Sequence changes in a nanobody against the DUF771 domain-containing protein from Vagococcus

The target is the DUF771 domain-containing protein from Vagococcus, and the binder is a nanobody. Residues are numbered sequentially along each chain as shown.

Target sequence: MDLQKQFENLINESVDKRVADIEAKIVKPWVLMRDISGNLEKEARWITKHFCTTHFINLGLVKKIGGEWHFLNPEFLNYIHDVWWKEQK

Starting nanobody: QVQLVESGGGLVQAGGSLRLSCGASGTITDSTLLGWYRQASGKQRELVASILSPDSTNYADSVKGRFTISRDNAKNTVYLQMNSLKPEDTAVYYCKAYDLRVRGGGLYWGQGTQVTVSS

The two are predicted to dock like this:
């Protein structure tokens, strides 16, 4: 194995570790209305009406902190996509 | 894959009590949302109670104060204690499990257990 390949392997390993660290830091435990509205492609008013309810608050999936709605991540969107949509109609 | 089996249903007089159990074949964790649903004849299935943790529960208005949901993760079991039963509580009761951390595959239903409350 030549020195150039050894050096490239060390760089790739370092990059892989840094990418994993960055990805772990990107996953926020709580996200805000803008993130939910963008993901679901719904206006904030629609999100508030359907999901900022006693049901979601009691389950800990939605919480109002400092005047802003917070959504448990990734649990809230997983529930909406896999469970809530299927229960409509 | 998780299989859910309900038990504890039966015939009971109004004012009586029943305790439903739902055993899971897979692991139940802190991210598993557990719930009880019921379906009366000719009606849509409705949520009765759900639980994520002892401090994170939800109940239908019609059962608040009479029914209590609980869970035992070590036994892979969720319970529904039903007190002060009314004829209107007559339905098939279903257990549901959903792993909130697993997109696209973590939803499971039991086969149901009949509860009949006579006058």

All structures and binding changes below come from a computational model's predictions; nobody measured them.

Taken alone, the L33->R, N58->F variant may well bind the target much less tightly than the parent, here the starting nanobody. In the parent, L33 (CDR1) lay against the target's L59 and Y79, while the binder's N58 (CDR2) hydrogen-bonded to the target's H55 and N58 and touched L59. The model could not place either new side chain reliably, so there were no new contacts to compare. A likely factor is that arginine put a charge where leucine had met greasy neighbors, but phenylalanine also gave up a polar group, and the two effects can't be separated. The parent stayed as it was.

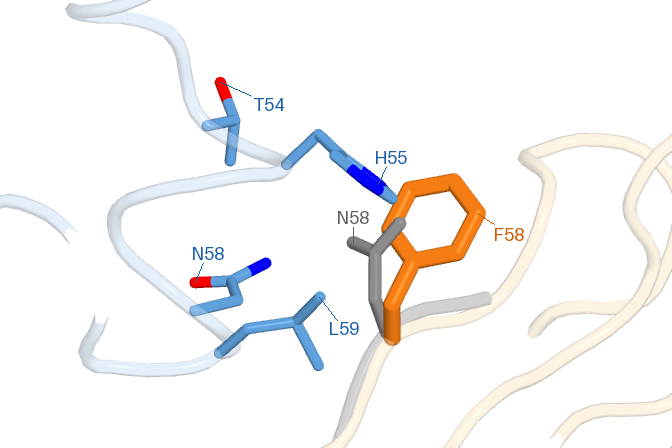
N58->F laid onto the earlier design's pose, with the old side chain in gray, the new one in orange and the target's T54, H55, N58 and L59 in blue. These views use one predicted model apiece and draw its polar contacts as dashes; the discussion ignores those that don't recur across predictions.

Summary for Y98->V with R103->T: a predicted setback. Both positions are in CDR3. Y98 had covered the target's N78, Y79, D82 and V83, and its side chain hydrogen-bonded to D82 and to the backbone of N78. R103 had hydrogen-bonded to N78 and rested on N78 and H81. The variant's own interface was too uncertain to read. Valine has no hydroxyl or ring, and threonine is shorter and uncharged, so lost reach and polarity probably contributed. The starting nanobody remained the parent.

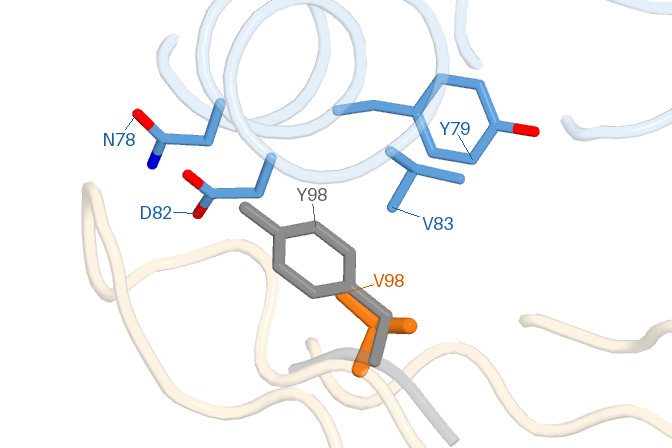
Y98->V beside the target's N78, Y79, D82 and V83.

Binding of the binder after Y98->H and L100->I is predicted to be worse than that of the parent. Y98 had the contacts just described. L100, also in CDR3, had lain against the target's L61, E75 and Y79, with its backbone hydrogen-bonded to N78. No dependable placement came out for the variant. Histidine is smaller than tyrosine and lacks the hydroxyl, which may have mattered. Isoleucine is as hydrophobic as leucine, so its share is hard to judge. Neither mutation was kept.

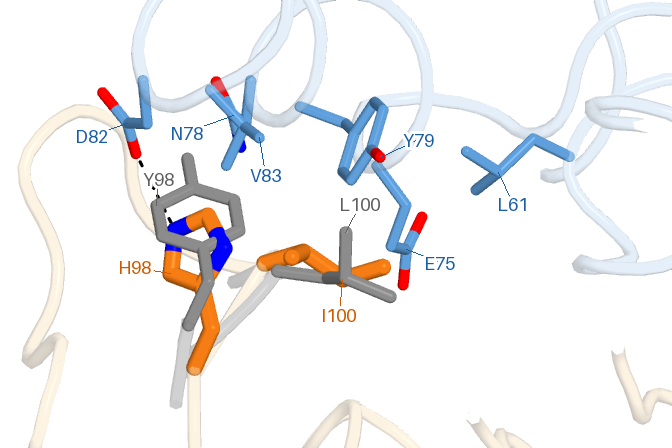
Y98->H and L100->I beside the target's L61, E75, N78, Y79, D82 and V83.

If R103->K and L107->W are made, binding to the target is likely to be poorer. R103 had its hydrogen bond to the target's N78 and its contact with H81, while L107, near the end of CDR3, sat only at the edge of D82 and V83. The model gave no trustworthy picture of the new contacts. Lysine keeps the positive charge, so charge loss can't be the reason here; the much bulkier tryptophan may have been hard to fit. The parent was unchanged.

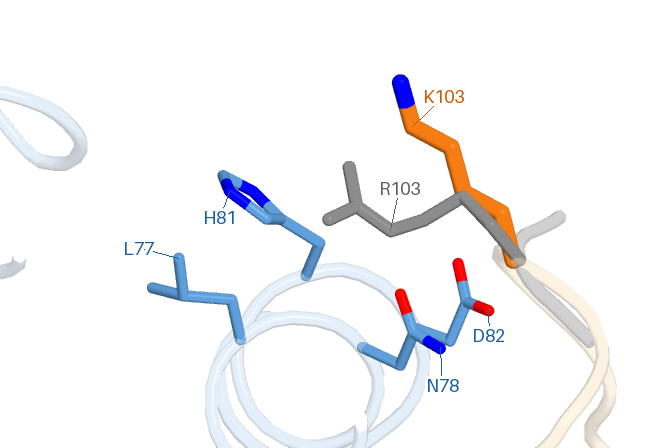
R103->K laid onto the earlier design's pose, near the target's L77, N78, H81 and D82.

Taken on its own, K96->V appears to disfavor binding strongly, according to the model. K96 (CDR3) had formed a salt bridge with the target's E87. Valine has no charge and cannot form one, which is the simplest inference for the drop. This was a single mutation, so the predicted loss belongs to it alone, although the variant's pose was too unsure to show what replaced the contact. K96 stayed.

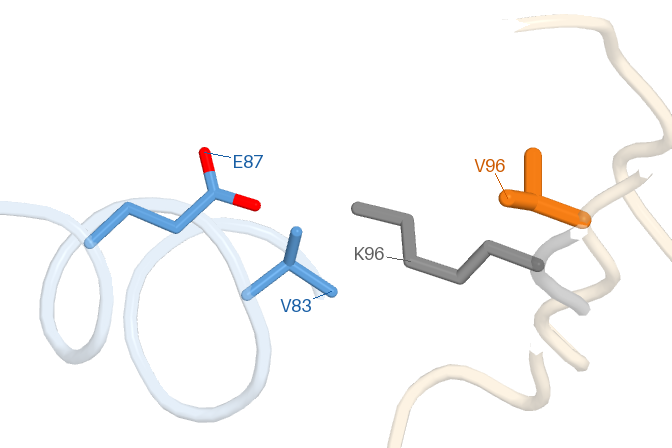
K96->V beside the target's V83 and E87.

Status of D55->T plus R101->G: affinity predicted to be greatly diminished versus the parent. D55 (CDR2) had been only marginally close to the target's N58. R101 (CDR3) had rested on E75 and formed a salt bridge with it. The variant could not be positioned with any certainty. Glycine has no side chain to pair with E75, a plausible cause, though the D55 mutation was made at the same time. Both were dropped.

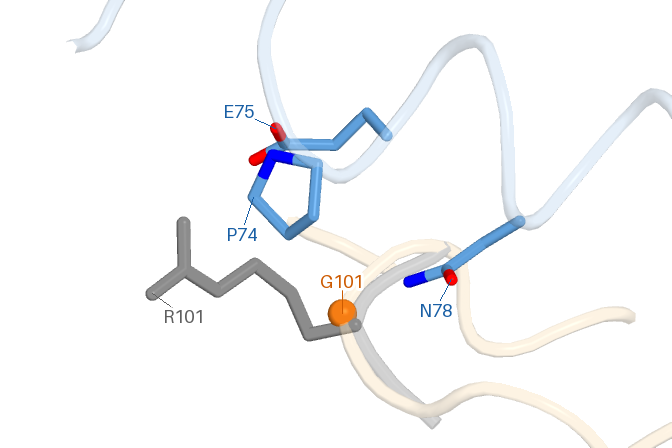
R101->G beside the target's P74, E75 and N78.

Taken alone, the S31->N, N58->D variant may well bind the target much more tightly than the parent. S31 (CDR1) had no lasting contact, and N31 came only marginally near the target's E75. D58 kept the hydrogen bonds to the target's H55 and N58 and the contacts with H55 and L59, and added contact with N58. Elsewhere, the binder's S50 now touched L59, L107 touched V83, and R103 exchanged its hydrogen bond to N78 for a salt bridge with D82. An acidic side chain may suit the neighborhood of H55, but the two mutations were not tested apart. This variant became the parent, carrying N31 and D58.

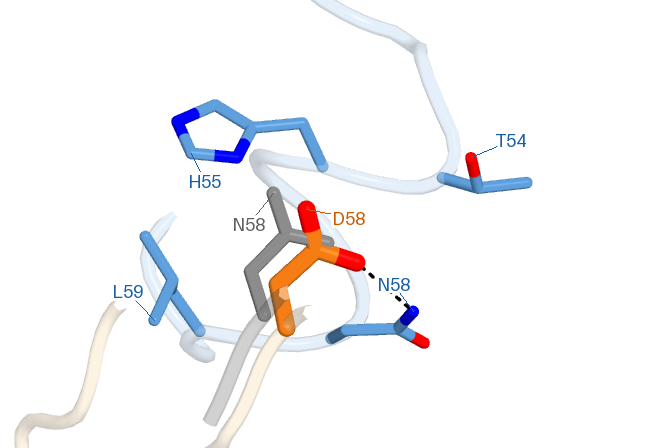
N58->D beside the target's T54, H55, N58 and L59.

Summary for L33->I with L100->R: a large predicted setback. I33 kept the contacts with the target's L59 and Y79. R100 kept E75 and the backbone hydrogen bond to N78, and its side chain gained hydrogen bonds to the backbone of L59 and G60, but it lost Y79. In CDR2, S50 and S56 both came away from L59, and D58 lost its hydrogen bond to the target's N58. New hydrogen bonds from T57, R101 and R103 did not make up for this. The likelier culprit is a long charged side chain replacing a hydrophobic one at 100, though the pair was tested together. The parent kept L33 and L100.

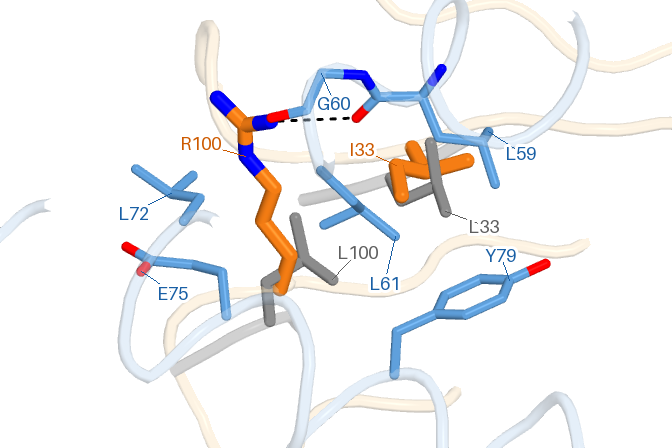
L33->I and L100->R beside the target's L59, G60, L61, L72, E75 and Y79.

Binding of the binder after D99->N and L107->P is predicted to be better than that of the parent. Residue 99 (CDR3) had no lasting contact before or after, and P107 still touched the target's V83 as L107 had. The one listed gain was R103 resting on D82 as well as pairing with it. The contacts explain little of this; removing a negative charge from a loop that faces acidic target residues may have helped. N99 and P107 were carried into the new parent.

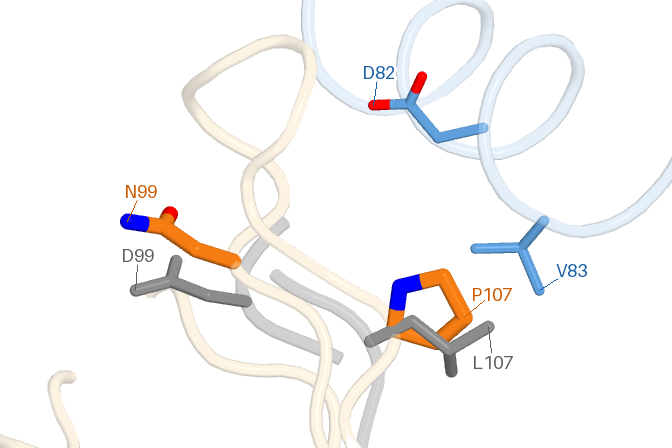
D99->N and L107->P beside the target's D82 and V83.

If T57->N and R101->Y are made, binding to the target is likely to be poorer. T57 (CDR2) had been marginally close to the target's N58 and L59; N57 formed a backbone-to-backbone hydrogen bond with N58. Y101 had a backbone hydrogen bond to N78 but lost both the contact and the salt bridge with E75. Tyrosine is uncharged at normal pH, so the lost ion pair probably outweighed the backbone gains. The parent did not change.

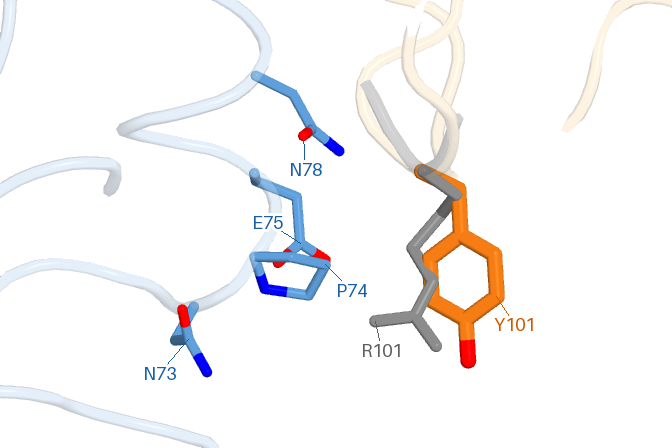
R101->Y beside the target's N73, P74, E75 and N78.

Taken on its own, G105->S appears to favor binding in the model. Residue 105 (CDR3) was at the fringe of the target's D82 both before and after, and no other contact changed. The contacts therefore don't account for the gain. Because this was a single mutation, the predicted benefit is its own, whatever the mechanism. S105 joined the parent.

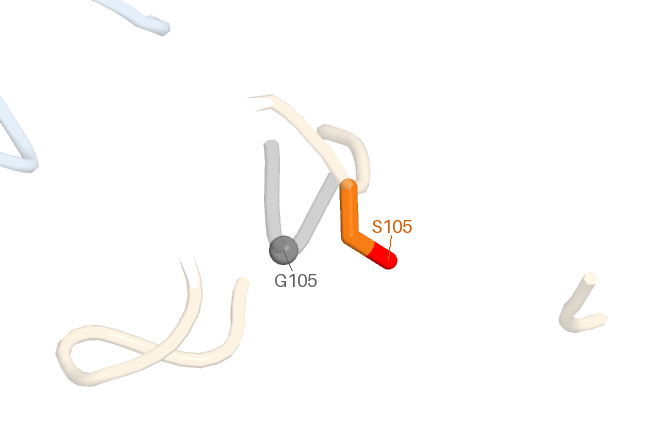
G105->S, with no target residue close enough to be drawn.

Status of R101->W plus V102->H: affinity predicted to be diminished versus the parent. In this parent R101 touched the target's P74 and E75 and formed its salt bridge with E75. W101 reached V27, P74 and E75 and hydrogen-bonded to E75, so it gained surface but lost the ion pair. H102 stayed marginally near D82 but no longer near N78, and R103 lost its salt bridge with D82. Fewer charge pairs with the acidic target residues is the reasonable inference. R101 and V102 were retained.

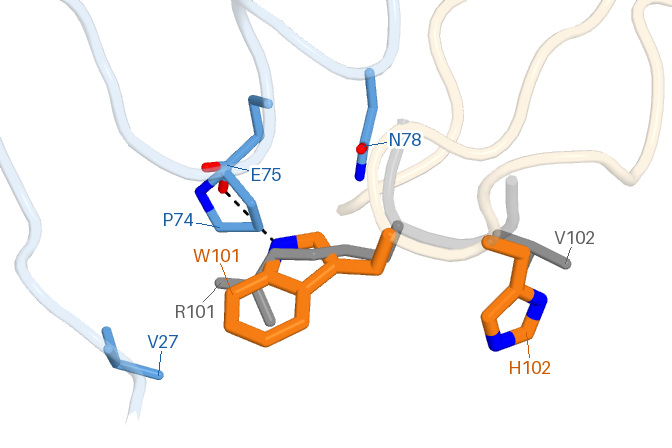
R101->W and V102->H beside the target's V27, P74, E75 and N78.

Taken alone, the Y98->W, L100->Q variant may well bind the target much less tightly than the parent. Y98 still had its full set of contacts with N78, Y79, D82 and V83, and L100 had E75, Y79 and the backbone hydrogen bond to N78. The replacement contacts could not be modelled reliably. Tryptophan is aromatic but larger, and glutamine is polar where leucine was hydrophobic; either could have hurt. The parent was left alone.

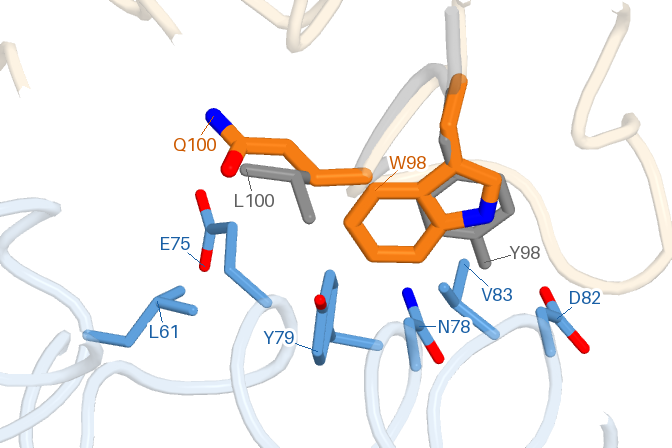
Y98->W and L100->Q beside the target's L61, E75, N78, Y79, D82 and V83.

Summary for Y98->R with R101->N: a large predicted setback. This pair removed the tyrosine from the N78, Y79, D82 and V83 surface and the arginine from its salt bridge with E75. Again the model settled on no clear arrangement. Arginine could in principle pair with D82, but it has no aromatic ring, and asparagine has no charge for E75. Neither mutation went forward.

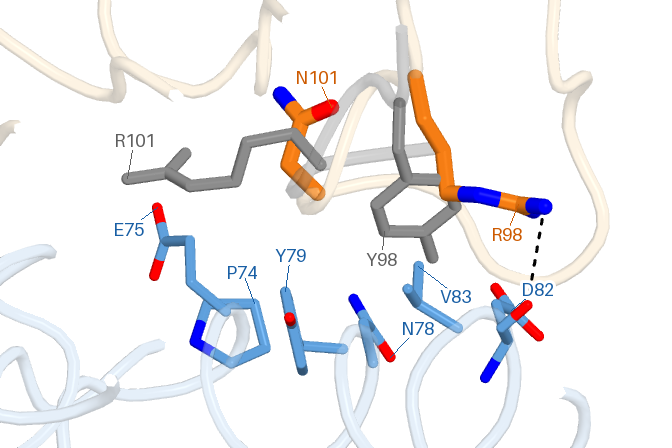
Y98->R and R101->N beside the target's P74, E75, N78, Y79, D82 and V83.

Binding of the binder after S56->F and R103->F is predicted to be worse than that of the parent. F56 (CDR2) kept the target's L59 and added G60. F103 touched N78, H81 and D82, one residue more than R103 had, but without the salt bridge to D82. Extra hydrophobic contact apparently did not pay for the missing charge. S56 and R103 stayed.

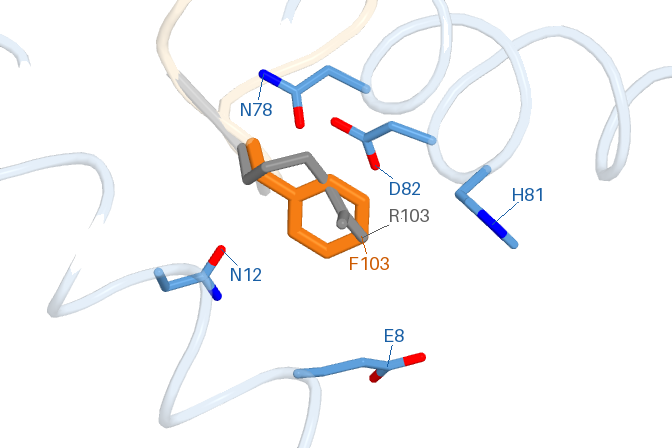
R103->F, with the old binder laid onto the new pose, near the target's E8, N12, N78, H81 and D82.

If D58->S and Y98->K are made, binding to the target is likely to be much poorer. S58 kept H55 and L59 but lost both its hydrogen bond to and its contact with the target's N58. K98 formed a salt bridge with D82 and touched V83, but lost N78 and Y79. R103 gained a hydrogen bond to N78 while losing its salt bridge with D82. A new charge pair at 98 seems a poor substitute for tyrosine's broader contacts, though D58 changed too. The parent stood.

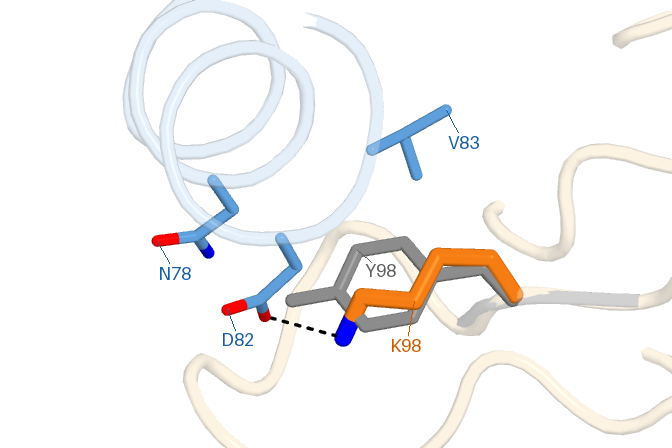
Y98->K, with the old binder laid onto the new pose, near the target's N78, D82 and V83.

The overall best was therefore the parent carrying S31->N, N58->D, D99->N, G105->S and L107->P, predicted to bind far better than the starting nanobody.

Final nanobody: QVQLVESGGGLVQAGGSLRLSCGASGTITDNTLLGWYRQASGKQRELVASILSPDSTDYADSVKGRFTISRDNAKNTVYLQMNSLKPEDTAVYYCKAYNLRVRGSGPYWGQGTQVTVSS

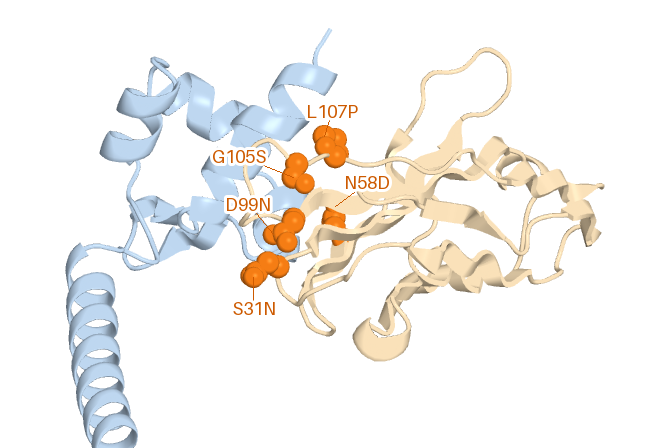
The whole final complex, target in pale blue and binder in pale orange, with side chains that differ from the start as orange spheres.

What the predictions favor is a CDR3 that meets this target's acidic residues with positive charge and its N78–V83 stretch with a tyrosine. K96 opposite E87 is the clearest case, since its loss was tested alone, though only as valine. R101 opposite E75 should stay arginine: glycine, tyrosine, tryptophan and asparagine all fared worse, each alongside another mutation. R103 near D82 also looks best as arginine; threonine, lysine and phenylalanine all came out worse, again in pairs. Y98 tolerated none of valine, histidine, tryptophan, arginine or lysine, so ring, size and hydroxyl may all count. Positions 33 and 100 want hydrophobic side chains against L59 and Y79, and variants with charged or polar replacements there did badly. At 58, a small acidic residue near H55 is favored over phenylalanine or serine, with the usual doubt about paired mutations. Serine at 105 helped by itself, while asparagine at 99 and proline at 107 helped as a pair, for reasons the contacts barely show. The main things to avoid are dropping the positive charges and trading Y98 for anything tried here.